# Antibody Fv variants against a Megasphaera nucleotidyltransferase family protein

The binder covers a largely acidic surface on a nucleotidyltransferase family protein from Megasphaera. The site takes in a glutamate-rich helix, the loop after it, and neighbouring strands where aspartates lie beside hydrophobic side chains. All structures and binding effects described here are computed rather than measured.

Target: MGIIMTVYSIYEEPVQRVKDVVLQHFKERDVRVYLFGSWARGEQKMSSDIDIAIDSRDDISYEITLLRERLEESTIPRHVDVVDMHHAGAALCRRIREEGVLWKE

Starting design: VH: QVQLVQSGAEVKKPGASVKVSCKASGYALANKAKHWVRQAPGQGLEWMGRIKHSGITIKYAPRLQDRVTMTRDTSTSTVYMELSSLRSEDTAVYYCARLRQFLPNDYWGQGTTVTVSS VL: DVVMTQSPLSLPVTLGQPASISCKSSQSVENKFGINYLHWFQQRPGQSPRRLIYKASDRDSGVPDRFSGSGSGTDFTLKISRVEAEDVGVYYCMQSKQFPRTFGQGTRLEIK

Predicted structure:
Amino acid sequence: MGIIMTVYSIYEEPVQRVKDVVLQHFKERDVRVYLFGSWARGEQKMSSDIDIAIDSRDDISYEITLLRERLEESTIPRHVDVVDMHHAGAALCRRIREEGVLWKE
Amino acid sequence: QVQLVQSGAEVKKPGASVKVSCKASGYALANKAKHWVRQAPGQGLEWMGRIKHSGITIKYAPRLQDRVTMTRDTSTSTVYMELSSLRSEDTAVYYCARLRQFLPNDYWGQGTTVTVSS
Amino acid sequence: DVVMTQSPLSLPVTLGQPASISCKSSQSVENKFGINYLHWFQQRPGQSPRRLIYKASDRDSGVPDRFSGSGSGTDFTLKISRVEAEDVGVYYCMQSKQFPRTFGQGTRLEIK
């Protein structure tokens, strides 16, 4: 069978596992979470990094540090970049809002 | 007490195997990824690989992947590194370590000297 | 493999004076969002290594503030503002951006 169907939500698909970890980490916080970058644009390669952005009114640098560690200790076989939009430049934030897939608000 | 305690020194002949253990004490180290790093006499540090708690996500340095096996025993909080087909250049101190990229502090075992001589 | 090149390899320093160690990587260890996967370790004589600095510039707990890290991309520096006798040892940089993780060859710091 030469056709492989990709299902984000059914198997241990890396992007869905990232989503589960991130949303659990922030379940009690008022933050927005975006998937962005090549995965959001549909331009990803098999080894592409998974890019996540966190939009918070408050400075949550420590919680983002804890999230990065949690992702590294997980079984996820991809590198995950976590962007803190509170400290990111305006151009990057605008790109994330324009092309990102909203996972939580 | 938070610590990594390794098995004792070993003397081996070329062609043999060695299995070094590393027992973790304390919640900060139990069920966490461990790294193995070795240091030949008078030389620098060489990363050998990493084993995660799951055991599914094991990565070995490409130079060693044909000869190294890392395993774990979760009931005793112990990780193991086995190196087969030993050569004289495998003579080194072998360290296990808990290394984090994003949070303060690492932890290192005391080292295990492995001597390979004919 | 990313090659990490340290200089100098031997660093004699007068007690109380500053010291500076360079680490250069054969390719960038900075991700596209500015995080540098570059870490500094100290190994005192007869001891296991100990991390001093992670992410290029963040000090581990208990590391004196006379140690500081700087740099980005491919060029990094570890500085000791005032060398003390306890700082004798070998210093290593390590990158964790690319698989496998790789160390520099080490810089031996000695009090002259």

Binder residues are marked HC (heavy chain) or LC (light chain), and unmarked residues belong to the target. Numbering runs sequentially along each chain, not by an antibody scheme. At the start, CDR-H3 lies along the helix from T65 to E73, CDR-H1 and CDR-H2 meet its end and the following loop, and CDR-L1 covers the strands around D51 and D81. Each trial modifies the incumbent, the best design so far.

Trial 1. HC F102Y adds a hydroxyl to the CDR-H3 ring that rests against R68. The mutation is likely to be highly beneficial for binding, and the variant becomes the incumbent. The tyrosine keeps the same contact, so the contacts do not explain the size of the gain. A ring with a polar tip may suit these charged surroundings better.

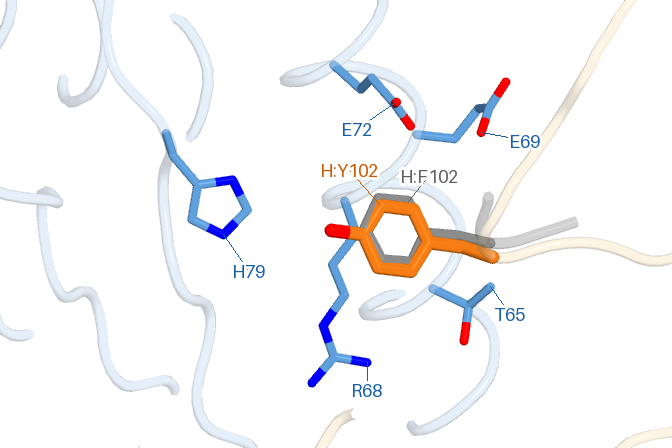
HC F102Y beside R68, E69 and E72, with the old side chain in gray, the new one in orange and target residues in blue. Dashes in these pictures mark polar contacts in a single prediction; the description keeps to bonds found in a majority of the models.

Trial 2. HC Q101Y replaces a CDR-H3 glutamine that lies against E72 and hydrogen-bonds to it. The variant is predicted to bind worse and is dropped. The tyrosine only grazes E69 and E72, suggesting that the bulky ring cannot reproduce the amide's close fit.

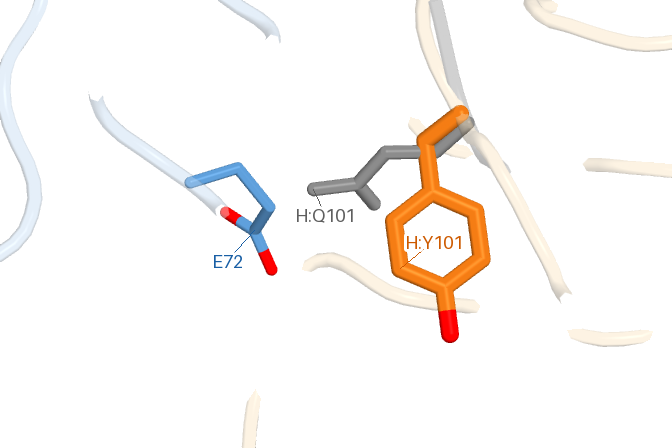
HC Q101Y with target residue E72.

Trial 3. HC Q101K puts a positive charge in place of the same hydrogen-bonding partner of E72. Predicted binding worsens, so the glutamine stays. The lysine forms a salt bridge with E72 and the HC Y102 backbone gains a hydrogen bond to E69, but HC R98 loses its bridge to E69. One ion pair may simply come at the expense of another.

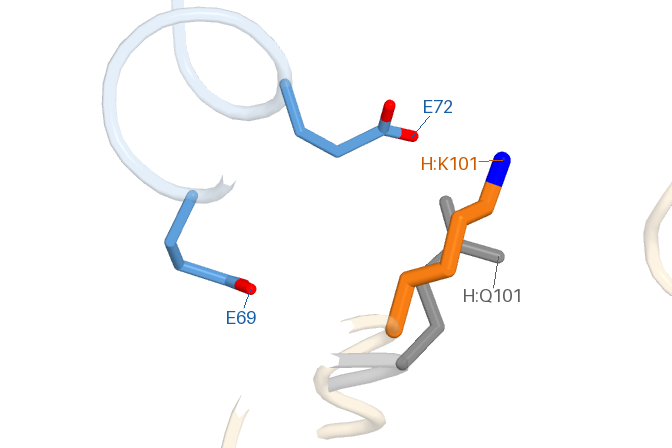
HC Q101K with target residues E69 and E72.

Trial 4. HC S54D changes a CDR-H2 serine that just reaches T75 in the target loop. It is likely to benefit binding and is carried forward. The aspartate sits more fully against T75 without forming a salt bridge, so closer contact is a plausible reason.

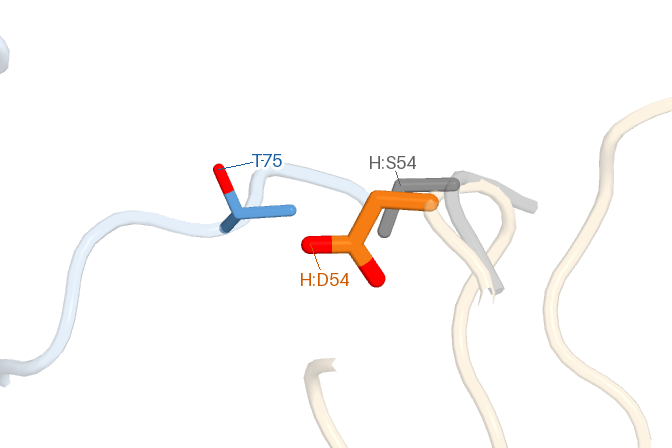
HC S54D next to target residue T75.

Trial 5. HC D54I + HC Y102W makes the side chain on T75 hydrophobic and enlarges the ring on R68. The variant is dropped, with weaker binding predicted. Both contacts persist, and the tryptophan adds a hydrogen bond to E72. These contacts do not account for the loss, and neither mutation can be singled out.

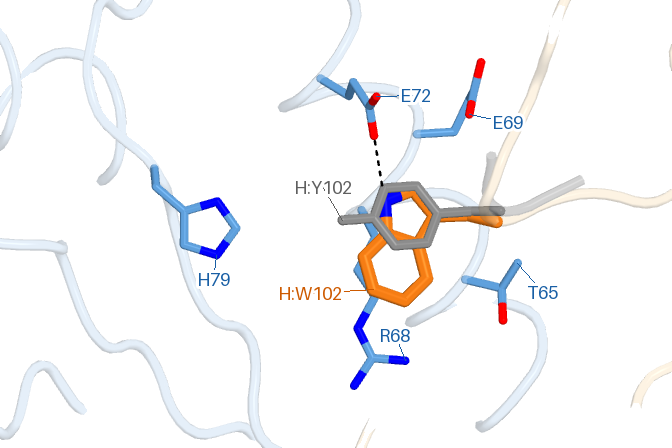
HC Y102W among target residues R68, E69 and E72.

Trial 6. HC H53Y + HC L103K alters a CDR-H2 histidine that brushes E73 and T75, and a CDR-H3 leucine lying across T65, L66 and E69. Modelled binding holds, and the incumbent stands. The tyrosine settles against S74 and T75, the lysine keeps the leucine's partners, and HC R100 trades packing on E69 for a salt bridge. Lysine's long aliphatic stem may stand in for leucine, although the two mutations could also offset each other.

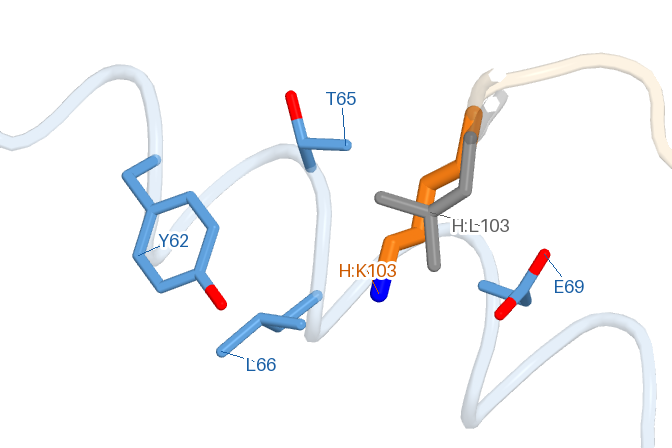
HC L103K with target residues Y62, T65, L66 and E69.

Trial 7. HC T57A + HC Y102V shortens a CDR-H2 threonine at the edge of T75 and removes the ring on R68. The pair is likely to be strongly detrimental to binding and is not kept. The alanine contacts T75, the valine meets T65, R68 and E69, and HC R100 gains a bridge to E69. Losing the broad aromatic face is a possible cause, but this trial does not isolate it.

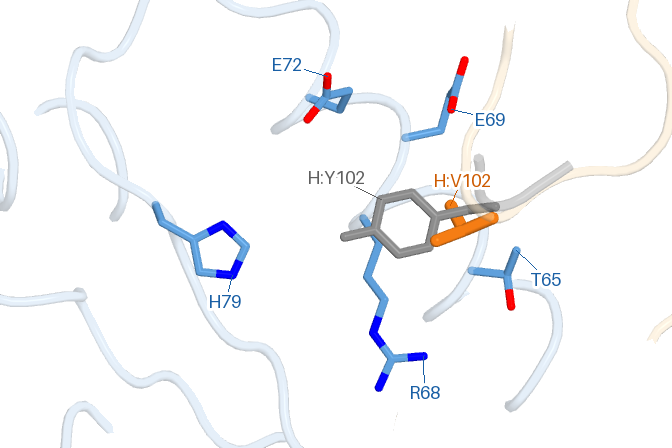
HC Y102V near target residues T65, R68 and E69.

Trial 8. HC A33K + LC F33Y changes both chains. The CDR-H1 alanine bonds to E73 through its backbone, while the CDR-L1 phenylalanine sits among F36, D51, D81, V83 and L92. The variant is a keeper, predicted to bind better, and becomes the incumbent. Both positions retain their contacts. The lysine adds a salt bridge to E72 and a hydrogen bond to that residue's backbone, and the tyrosine hydrogen-bonds to D51. Elsewhere, HC T57 closes on T75, the backbones of HC Q101 and HC Y102 bond to E69, and HC R98 loses its E69 bridge. Either mutation or both could supply the gain.

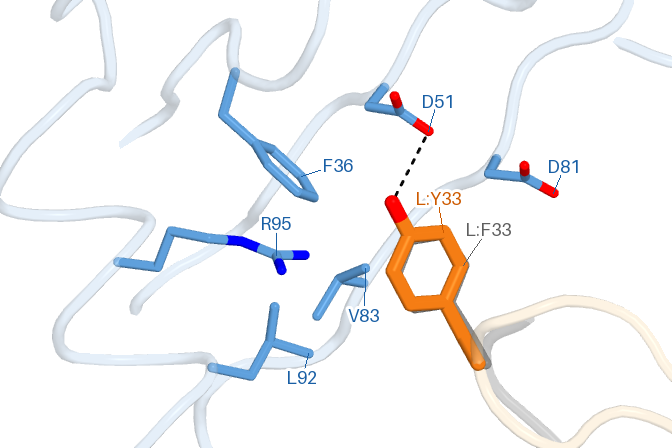
LC F33Y among target residues F36, D51, D81, V83 and L92.

Trial 9. LC K97L replaces a CDR-L3 lysine that has no lasting contact with the target. It is likely neutral for binding and is not adopted. The leucine finds no steady partner either, which probably explains the indifference.

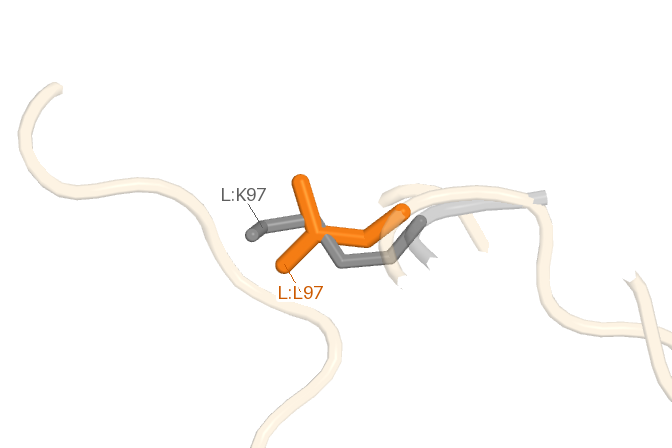
LC K97L, with no target residue close enough to be drawn.

Trial 10. HC H53Q exchanges the histidine, which now rests on T75, for an amide. The variant shows no predicted gain or loss, and the histidine stays. The glutamine only skims E73, S74 and T75, while HC Q101 gains packing against E72. Close contact at HC 53 appears to be optional.

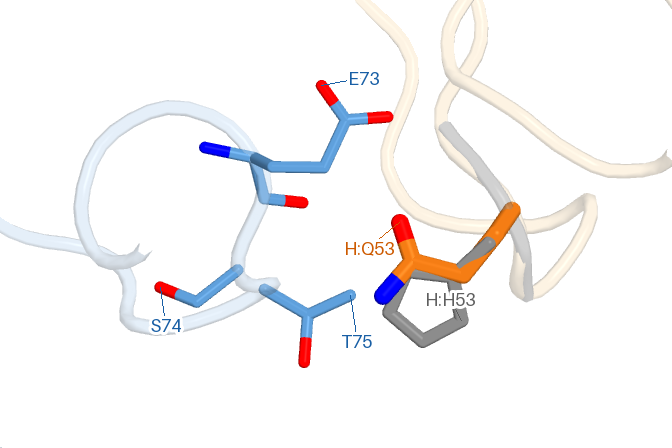
HC H53Q beside target residues E73, S74 and T75.

Trial 11. LC N31K replaces a CDR-L1 asparagine that hydrogen-bonds to D81. Computed binding holds, leaving the incumbent in place. The lysine instead bridges to D49 and lies against H79, apparently an even exchange.

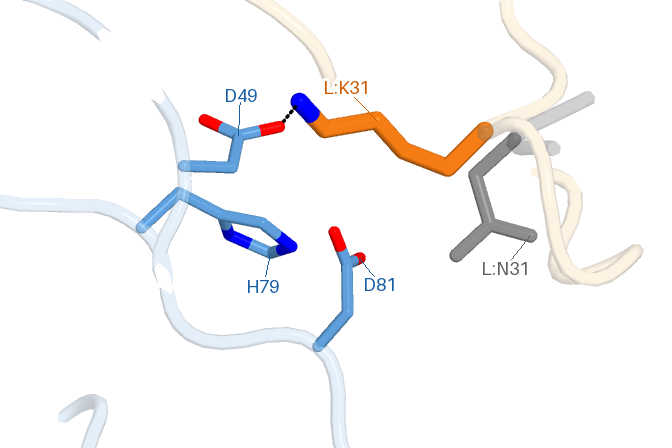
LC N31K with target residues D49, H79 and D81.

Trial 12. HC Y102D puts an acid in place of the tyrosine, which now covers R68 and E69 and bonds to E69 through its backbone. The mutation is expected to be very detrimental to binding and is discarded. The aspartate still touches R68 but brings its negative charge close to E69. The backbone bonds from HC 101–103 to E69 disappear, as does the bond from HC Q101 to E72. HC R98 regains its E69 bridge, while LC K55 sits near the like-charged R68. Repulsion and loss of the ring probably unsettle the loop together.

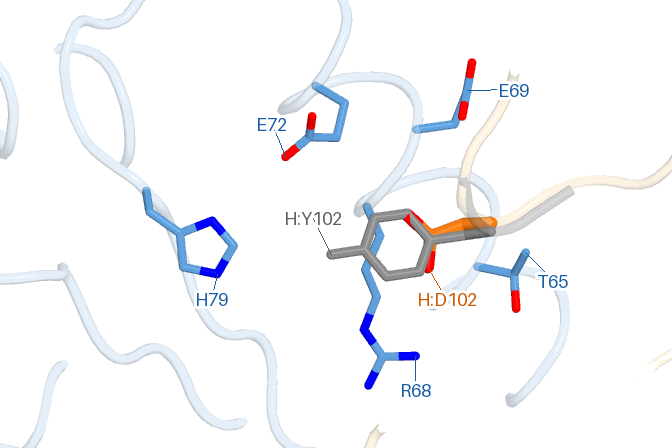
HC Y102D among target residues R68, E69 and E72.

Trial 13. HC Y102P + HC L103I changes neighbours that together cover T65, L66, R68 and E69, each with a backbone bond to E69. The variant is predicted to bind far worse and is dropped. The proline makes no stable contact, the isoleucine scarcely reaches E69, and HC Q101 loses its hydrogen bonds. New bridges from HC R98 and HC R100 to E69, and a bond from HC H53 to the E73 backbone, do not compensate. Proline lacks a backbone NH and may distort the loop, though the branched isoleucine could contribute.

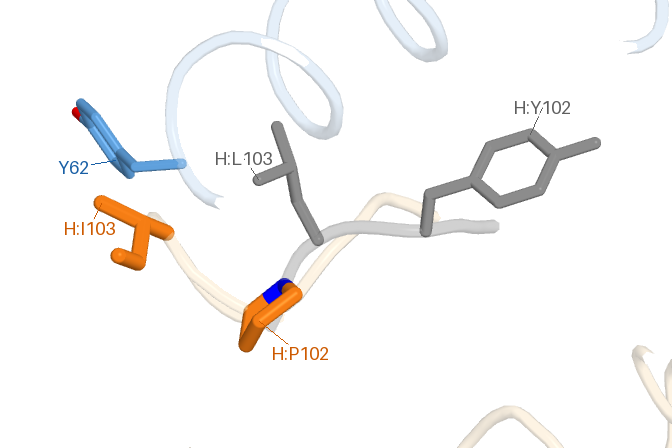
HC Y102P + HC L103I with target residue Y62, the old binder overlaid on the new pose.

Trial 14. HC R98H replaces the CDR-H3 arginine that forms a salt bridge with E73. Predicted binding holds, and the arginine is retained. The histidine hardly contacts E73, but HC K33 shifts its bridging from E72 to E69 and E73. That flexible lysine may cover for the missing charge.

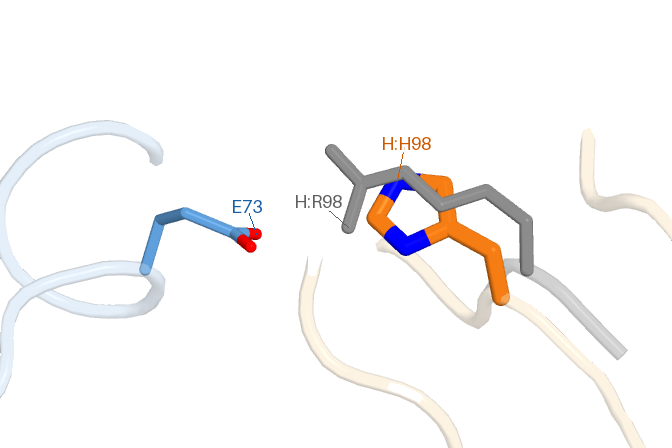
HC R98H next to target residue E73.

Trial 15. LC Y33K substitutes a charged chain for the ring that contacts F36, D51, D81, V83 and L92 and hydrogen-bonds to D51. It is likely to be severely detrimental to binding and is rejected. The lysine bridges to D81 but keeps packing only against V83. LC N31 also loses its bond to D81, and LC K32 its bridge to D51. The ring seems both to fill this patch and to position its neighbours.

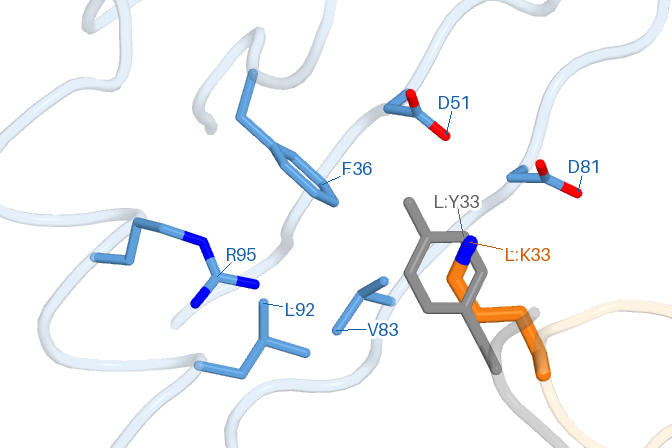
LC Y33K among target residues F36, D51, D81, V83 and L92.

Trial 16. HC R100G + HC L103H removes a CDR-H3 side chain resting on E69 and replaces the leucine spanning T65, L66 and E69. The variant binds worse in the prediction and is set aside. The glycine makes only glancing contact, and the histidine touches E69 alone, without the backbone bond. HC T57 loses its packing on T75, LC K55 nears R68, and HC R98 regains its E69 bridge. Reduced coverage of the helix or a more flexible loop could explain the loss.

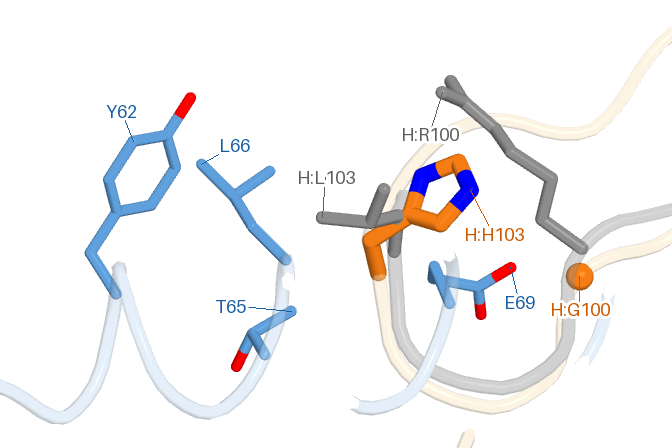
HC R100G + HC L103H with target residues Y62, T65, L66 and E69.

The best design overall is the trial 8 variant, which carries HC A33K + HC S54D + HC F102Y + LC F33Y. It is predicted to bind far better than the start, and its interface is modelled with confidence.

Final design: VH: QVQLVQSGAEVKKPGASVKVSCKASGYALANKKKHWVRQAPGQGLEWMGRIKHDGITIKYAPRLQDRVTMTRDTSTSTVYMELSSLRSEDTAVYYCARLRQYLPNDYWGQGTTVTVSS VL: DVVMTQSPLSLPVTLGQPASISCKSSQSVENKYGINYLHWFQQRPGQSPRRLIYKASDRDSGVPDRFSGSGSGTDFTLKISRVEAEDVGVYYCMQSKQFPRTFGQGTRLEIK

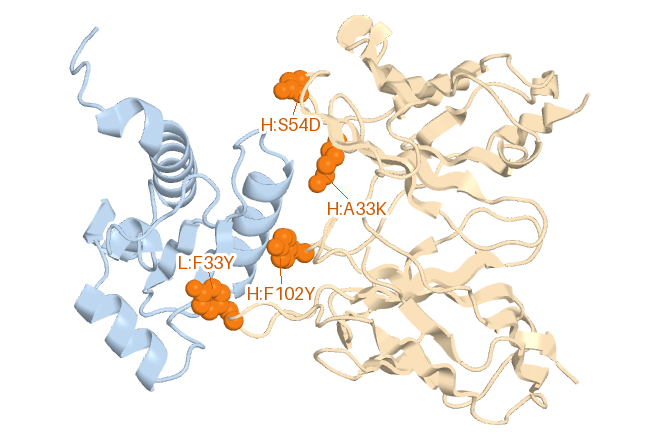
The whole final complex, with the target in pale blue, the binder in pale orange and side chains that differ from the start as orange spheres.

The predictions favor an interface built on two aromatic residues: tyrosine at HC 102 against R68 and E69, and a ring at LC 33 on the patch around F36, V83 and L92. Tyrosine at LC 33 also bonds to D51, although its benefit is seen only together with lysine at HC 33. Along the helix, they favor glutamine at HC 101 for E72 and a CDR-H3 backbone able to bond to E69. HC 103 appears to want an aliphatic stretch that reaches T65 and L66, and aspartate is preferred to serine at HC 54, beside T75. HC 53, HC 98, LC 31 and LC 97 tolerate the substitutions tried.

The clearest things to avoid are an acid at HC 102, loss of either ring, and tyrosine or lysine at HC 101. Paired mutations also cast doubt on tryptophan at HC 102 and on proline or glycine within CDR-H3. Acidic as this surface is, added positive charge is not enough: lysines at HC 101 and LC 33 both form salt bridges and still lower predicted binding.